# Tuning a minibinder against a Streptomyces CHAD domain protein

The target was a CHAD domain-containing protein from an unclassified Streptomyces.

Target sequence: MLGLTTTKRLRATEALLQRAYVAAEFDRVRLQASHRRERQLHRGLAHALHLLAGAARERTQAQTALRSLQPLLPVRRAR

Starting binder sequence: SKEELLEIAKEAIEKKKEYMEEFPKEFKEALKKAKSSELRREYSEFFEDGSEELEEQYEELRAELKLAEEA

Predicted structure:
């Protein structure tokens, strides 16, 4: 239950970052003289999205491993 | 085996933390390059919310790993 709420907030953050990437792309087209700054912005945002995707991937791997561990544990009394 | 699964989980949690520690730095650098103050404000709001959620996920994973190690 808590994981669904957390996933929703992470998706919202990813969507916001994608909207920002699109907006920066439009600014680049309108601002012919500032190509260097716009490239740096796009690379920075793309790298931030890469880091967020990496964290999500590792979270999923950890959750899968922990879920696979549950049948192997000798005592689990959370009812 | 139990030991192999524990190591996989521990390594993944540590790698997730590394990504989480890099994410705020890269996000702040991107904000400095944003041209719109409206965009910077929106990013700051979602950054604070997103960082809180990422930390909660990490603490939940750490707690579950600790329980599995103690079992």
């Amino acid at each position: 239950m808590l994981g669904l709420t957390t996933t929703k907030r992470l998706r919202a953050t990813e969507a916001l970052l994608q909207r920002a990437y699109v907006a920066a792309e439009f600014d680049r087209v309108r601002l012919q003289a500032s190509h260097r700054r716009e490239r740096q912005l796009h690379r920075g945002l793309a790298h931030a999205l890469h880091l967020l995707a990496g964290a999500a991937r590792e979270r999923t791997q950890a959750q899968t491993a922990l879920r696979s561990l549950q049948p192997l544990l000798p005592v689990r009394r959370a009812r | 085996s139990k030991e192999e699964l524990l190591e996989i989980a521990k390594e993944a949690i540590e790698k997730k933390k590394e990504y989480m520690e890099e994410f705020p730095k890269e996000f702040k650098e991107a904000l400095k390059k944003a041209k719109s103050s409206e965009l910077r404000r929106e990013y700051s709001e979602f950054f604070e919310d997103g960082s809180e959620e990422l930390e909660e996920q990490y603490e939940e994973l750490r707690a579950e790993l600790k329980l599995a190690e103690e079992a």

All structures and effects described here are computed predictions, plausible but untested by experiment.

## Contacts along the two helices

The first step introduced Y43Q into helix 2 of the binder, where Tyr43 rested against target Ala20. For this variant, the predicted binding affinity declined relative to the template, meaning the best design so far, here the starting sequence. The variant could not be placed reliably on the target, so its contacts were unknown. Polar glutamine may have been a poor substitute for the broad aromatic ring.

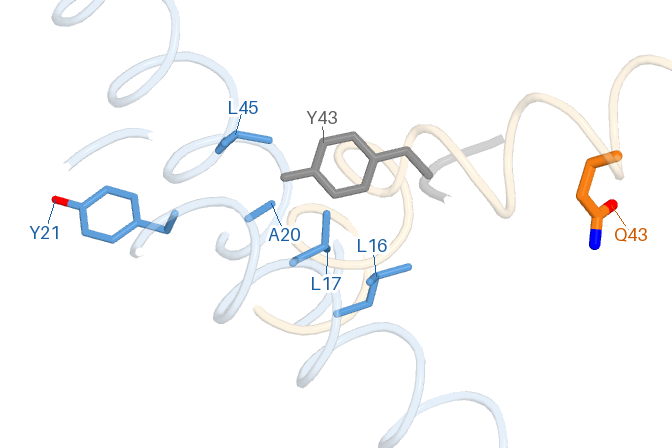
Y43Q near target Leu16, Ala20, Tyr21 and Leu45, with the old side chain in gray, the new one in orange and target residues in blue. Each close-up shows one of several predicted models, with close polar atoms joined by dashes; the description keeps to bonds found in a majority of the models.

The next mutation, A9W, replaced a helix 1 alanine that touched target Leu66. Compared with the template, it produced looser predicted binding. No dependable bound arrangement emerged. Alanine lets helices approach closely, and the much larger tryptophan probably did not fit the available space.

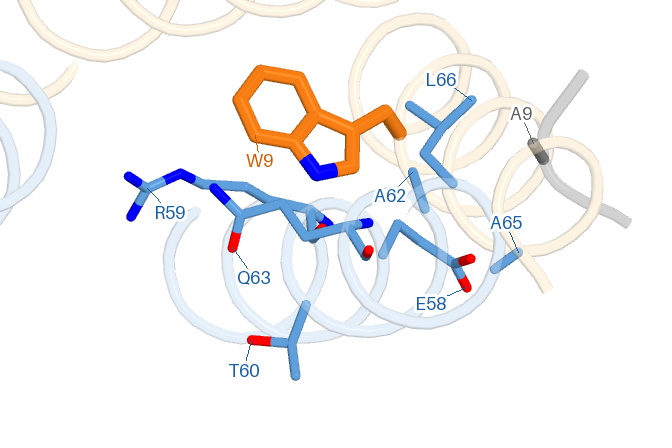
A9W overlaid on the template's pose, with target Ala62, Gln63, Ala65 and Leu66.

Step 3 combined Y19L and Q57M. Tyr19 in helix 1 lay across target Leu51, Gly54, Ala55 and Glu58, while Gln57 in helix 2 met target Thr6 and Arg59. The computed verdict was an impaired binder, with no trustworthy placement. Leucine may have covered less of the shallow surface around target Gly54, and methionine lacked glutamine's amide, but the two effects could not be separated.

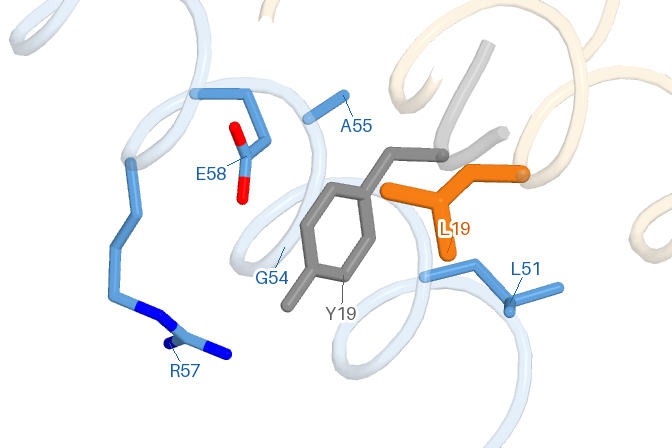
Y19L beside target Leu51, Gly54, Ala55 and Glu58.

E64W changed a helix 2 glutamate that leaned on target Leu66. Relative to the template, it weakened the modelled association and left the binding geometry uncertain. A neighboring leucine can make a hydrophobic replacement look attractive, but the rigid indole may have been too bulky, or the lost charge may have mattered.

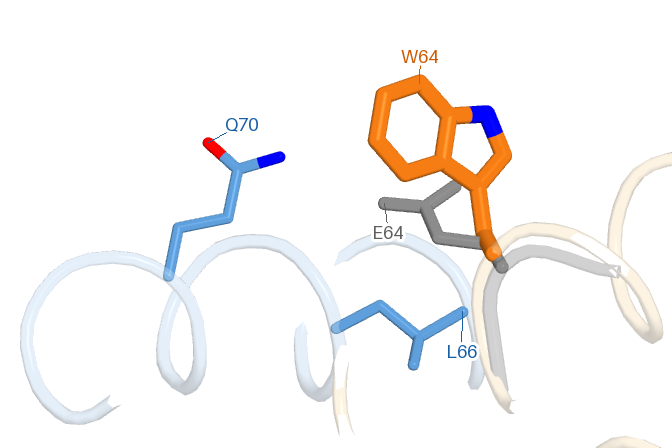
E64W overlaid on the template's pose, with target Leu66 and Gln70.

Step 5 examined Q57L and L61Y, one turn apart on helix 2. Gln57 touched target Thr6 and Arg59, and Leu61 touched target Arg59 and Ala62. Predicted binding was diminished by the pair, and no new contacts could be assigned with confidence. Loss of the amide, crowding by the tyrosine or both could have been responsible.

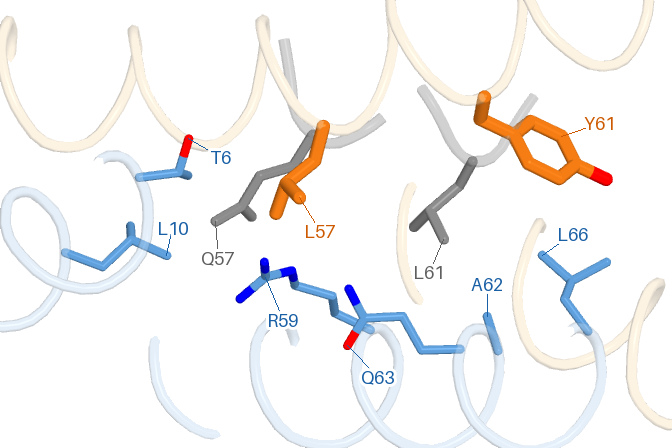
Q57L and L61Y overlaid on the template's pose, with target Thr6, Arg59, Ala62 and Gln63.

A71V enlarged the binder's C-terminal residue, which sat against target Leu73 and Pro74. For the A71V variant, the computed affinity fell. Without a reliable model of the complex the cause stayed unclear, although a branched side chain may have fitted less easily than a methyl group.

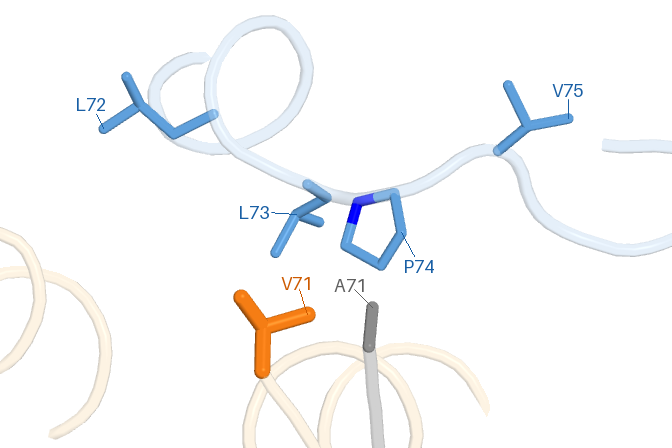
A71V near target Leu72, Leu73, Pro74 and Val75.

Step 7 made Q57T alone, at the glutamine adjoining target Thr6 and Arg59. Set against the template, it gave looser predicted binding and no well-defined complex. Threonine is shorter and less favorable in a helix. Since the methionine and leucine variants had also fared worse, albeit with other mutations present, the position plausibly preferred a long side chain with a polar tip. The starting design remained the template.

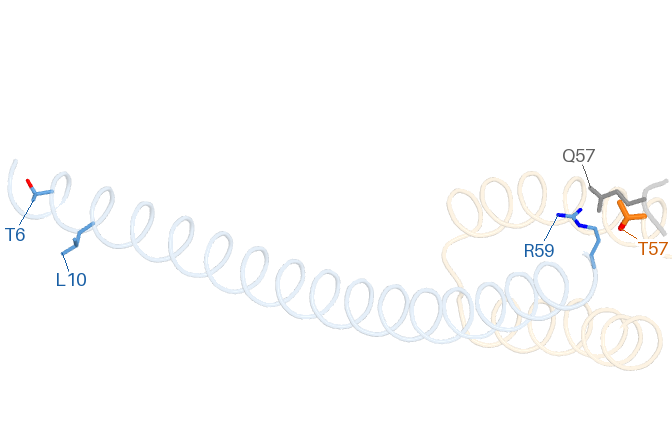
Q57T with target Thr6, Leu10 and Arg59.

## Helix 1 beside target Leu51

E26T altered a helix 1 glutamate that lay against target His47, Ala48 and Leu51. The prediction was an improved binder, and it became the template. Thr26 kept the same partners, and neighboring binder Phe27 gained a contact with target Leu45. A compact, uncharged residue probably suited this largely nonpolar patch and may have let the helix settle more snugly.

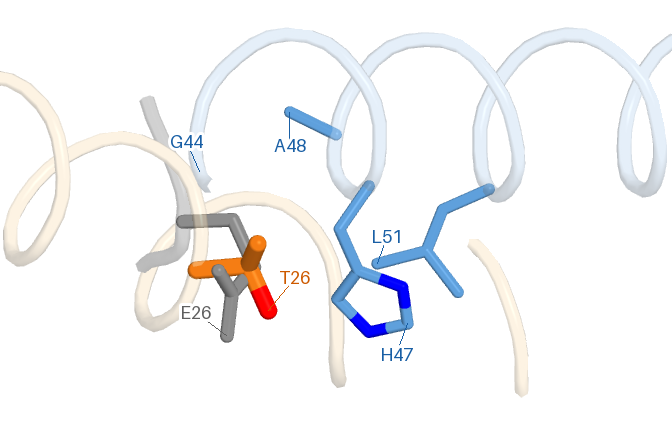
E26T facing target Gly44, His47, Ala48 and Leu51.

One turn away, E22N shortened a glutamate that also touched target Leu51. Relative to the template, it weakened the predicted association and was dropped. Asn22 still reached that leucine, but the binder shifted on the target. The contacts alone did not explain the loss; asparagine's lower tendency to form helices might have contributed.

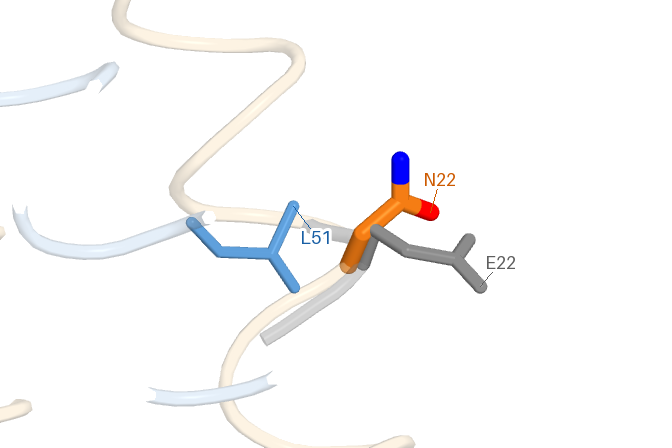
E22N beside target Leu51, with the earlier binder overlaid on the new pose.

## The connecting loop and helix 2

Step 10 examined K33P with S51F. Lys33, in the loop between the binder's helices, touched target Gln40 and Leu41, whereas Ser51 in helix 2 had no stable partner on the target. Predicted binding was greatly enhanced, and both mutations entered the template.

Pro33 kept the lysine's contacts and added target Arg37, while Phe51 reached target Leu52. Elsewhere, binder Leu5 met target Ala65 and binder Ala12 met target Glu58. The phenylalanine probably buried more hydrophobic surface, and the proline removed a positive charge near an arginine. Because they arrived together, neither could be given the credit alone.

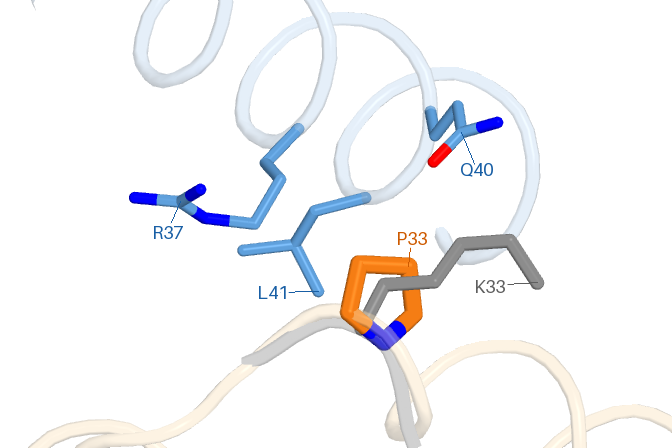
K33P with target Arg37, Gln40 and Leu41.

R40S removed a helix 2 arginine that made no lasting contact with the target. Compared with the template, it produced roughly equivalent predicted binding and was not kept. Ser40 likewise stayed clear of the target, and binder Ile8 lost its contact with target Gln61. Position 40 apparently contributed little to the interface.

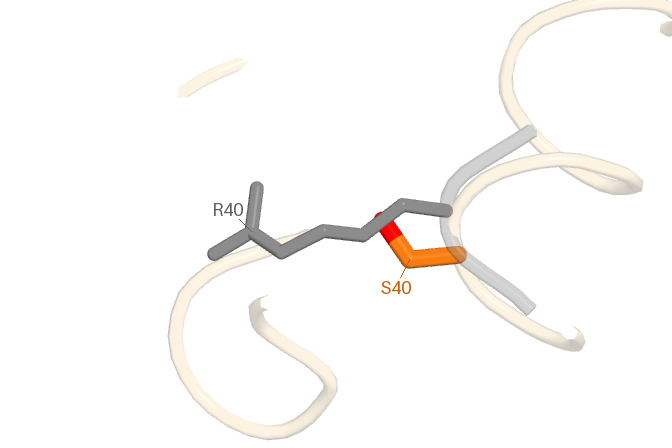
R40S, with no target residue near enough to draw.

S37D put a negative charge near the start of helix 2, where Ser37 had no consistent target partner. The computed verdict was a comparable binder, so the template stood. Aspartate found no partner either, which probably explained why the charge made so little difference.

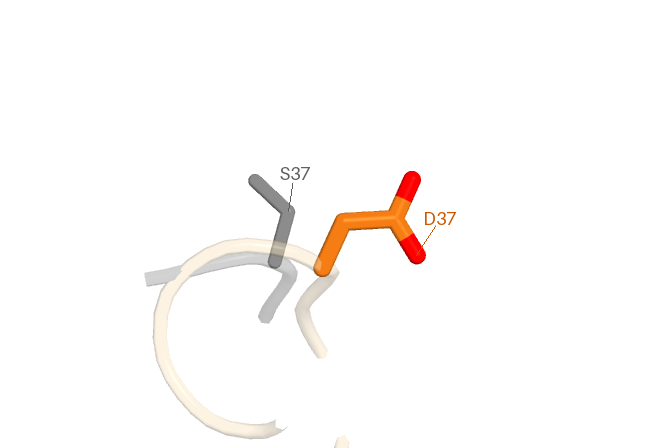
S37D, with no target residue within drawing range.

## The binder's termini

Near the C-terminus, A68I enlarged a helix 2 alanine that touched target Leu73. Relative to the template, it did not appreciably alter the predicted association and was set aside. Ile68 spanned target Leu66, Leu69 and Leu73, but binder Leu5 lost target Ala65 and binder Ala71 lost target Leu73. The local gain may have been cancelled by poorer packing nearby.

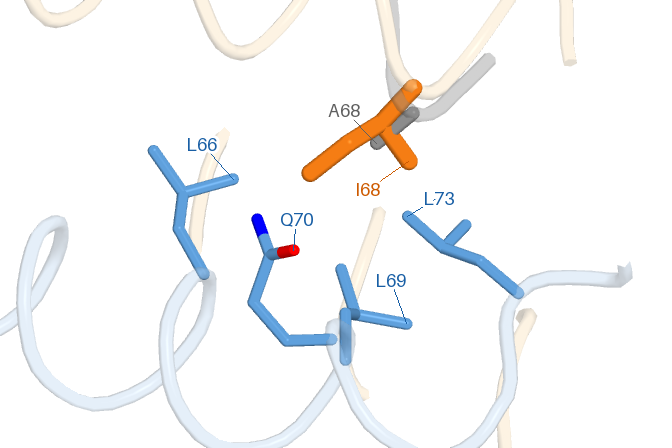
A68I among target Leu66, Leu69, Gln70 and Leu73.

Step 14 examined S1I at the N-terminus, where serine only grazed target Leu72. Modelled binding was diminished, and the serine stayed. Ile1 made similarly faint contact, while binder Ile8 lost target Gln61. That contact had also disappeared with R40S at no evident cost, so a likelier reason was the addition of a hydrophobic group with nowhere to be buried.

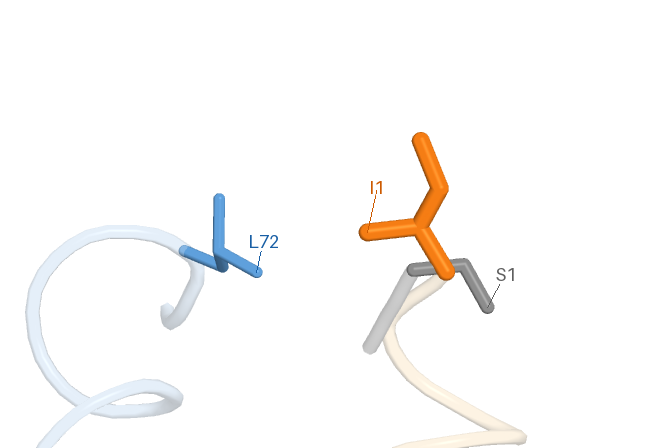
S1I near target Leu72.

## The helical faces and the loop between them

K16M replaced a helix 1 lysine that lay along target Ala55 and Arg59. For the K16M variant, the predicted affinity improved, and the mutation joined the template. Met16 touched the same residues, suggesting that the gain came from their chemical match. Methionine preserved a long, flexible side chain while removing a positive charge beside the target's arginine.

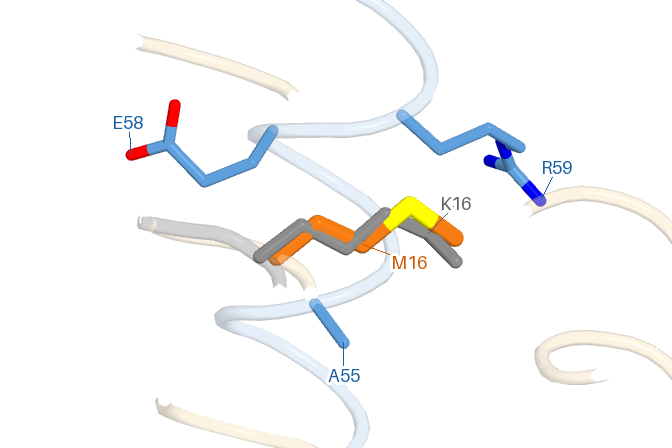
K16M with target Ala55, Glu58 and Arg59.

Step 16 paired E18G with P33L. Glu18 in helix 1 had no persistent target contact, and Pro33 in the loop rested on target Arg37, Gln40 and Leu41. Compared with the template, the pair produced similar predicted binding and was not adopted. Gly18 remained uninvolved, Leu33 kept the proline's partners, and binder Glu22 gained a hydrogen bond to target His47. Proline's rigidity therefore seemed dispensable, though the two mutations could have offset each other.

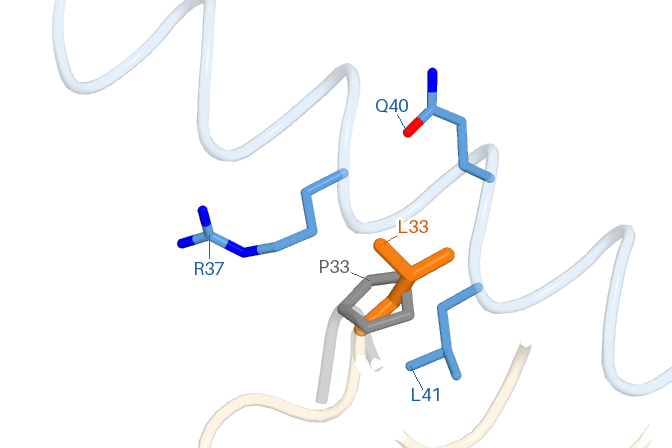
P33L against target Arg37, Gln40 and Leu41.

S44A changed a helix 2 serine that did not reliably reach the target. The variant was predicted to be an essentially equivalent binder, leaving the template unchanged. Ala44 did not engage the target either. Alanine generally favors helices, but any such benefit did not show in the outcome.

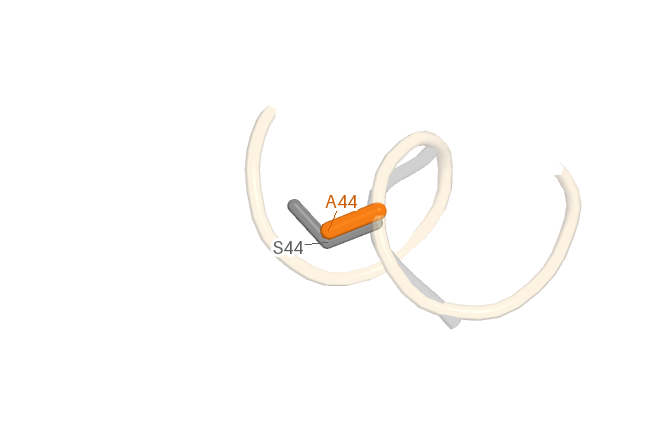
S44A, with no target residue close enough to appear.

Step 18 combined A34V and F47W. Ala34 in the loop just brushed target Leu41, while Phe47 in helix 2 nestled among target Leu45, Ala48, Leu49 and Leu52. Relative to the template, the pair left the modelled association about the same and was not carried forward. Val34 made fuller contact with target Leu41, and Trp47 kept the phenylalanine's partners. The smaller ring may already have covered this patch adequately.

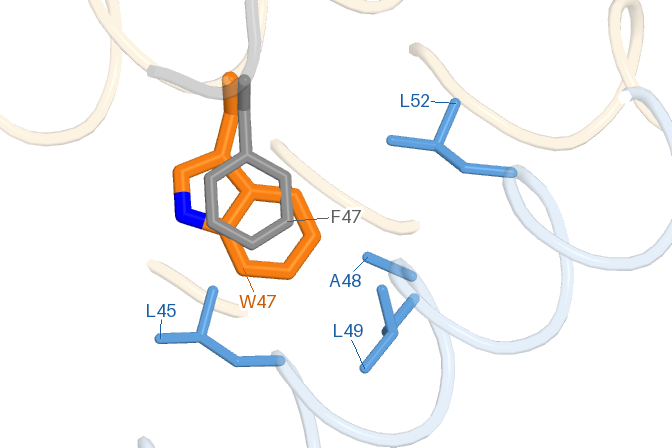
F47W among target Leu45, Ala48, Leu49 and Leu52.

## The interface as a whole

The best design carried E26T, K33P, S51F and K16M, and its predicted binding was far better than that of the starting design.

Final binder sequence: SKEELLEIAKEAIEKMKEYMEEFPKTFKEALKPAKSSELRREYSEFFEDGFEELEEQYEELRAELKLAEEA

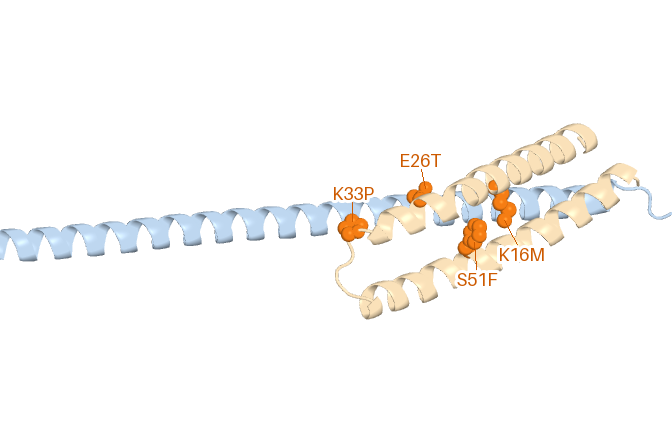
The final complex, with the target in pale blue, the binder in pale orange and the side chains changed from the start as orange spheres.

The predictions favored a largely hydrophobic binder face laid along the target's helical surface from Arg37 to Leu72 and the loop just beyond. At its center, binder Phe23, Phe27, Tyr43, Phe47, Phe51 and Leu54 covered the patch formed by target Leu45, Ala48, Leu49 and Leu52. Binder Tyr43 had initially touched target Ala20, so the early contacts of helix 2 deserved some caution. Farther along, binder Tyr19 covered target Gly54 and Ala55, binder Leu61 met target Ala62, and binder Leu5 and Leu6 met target Leu69.

Around this core, the models preferred uncharged binder residues: compact threonine at 26, flexible methionine at 16, and proline or leucine at 33 in the company of Phe51. They also favored keeping Glu22, Glu64 and Gln57, the last of which hydrogen-bonded to target Arg59 in the final complex.

Mutations away from the interface, at binder positions 37, 40 and 44, offered no predicted gain, and neither did extra bulk at 68 or at 34 and 47 together. The predictions argued against tryptophan at 9 or 64, valine at 71, glutamine at 43 and isoleucine at the N-terminus. Overall, they favored nonpolar side chains sized to the target surface they faced, with alanine retained at 9 and 71 and no lysine at 16 beside target Arg59.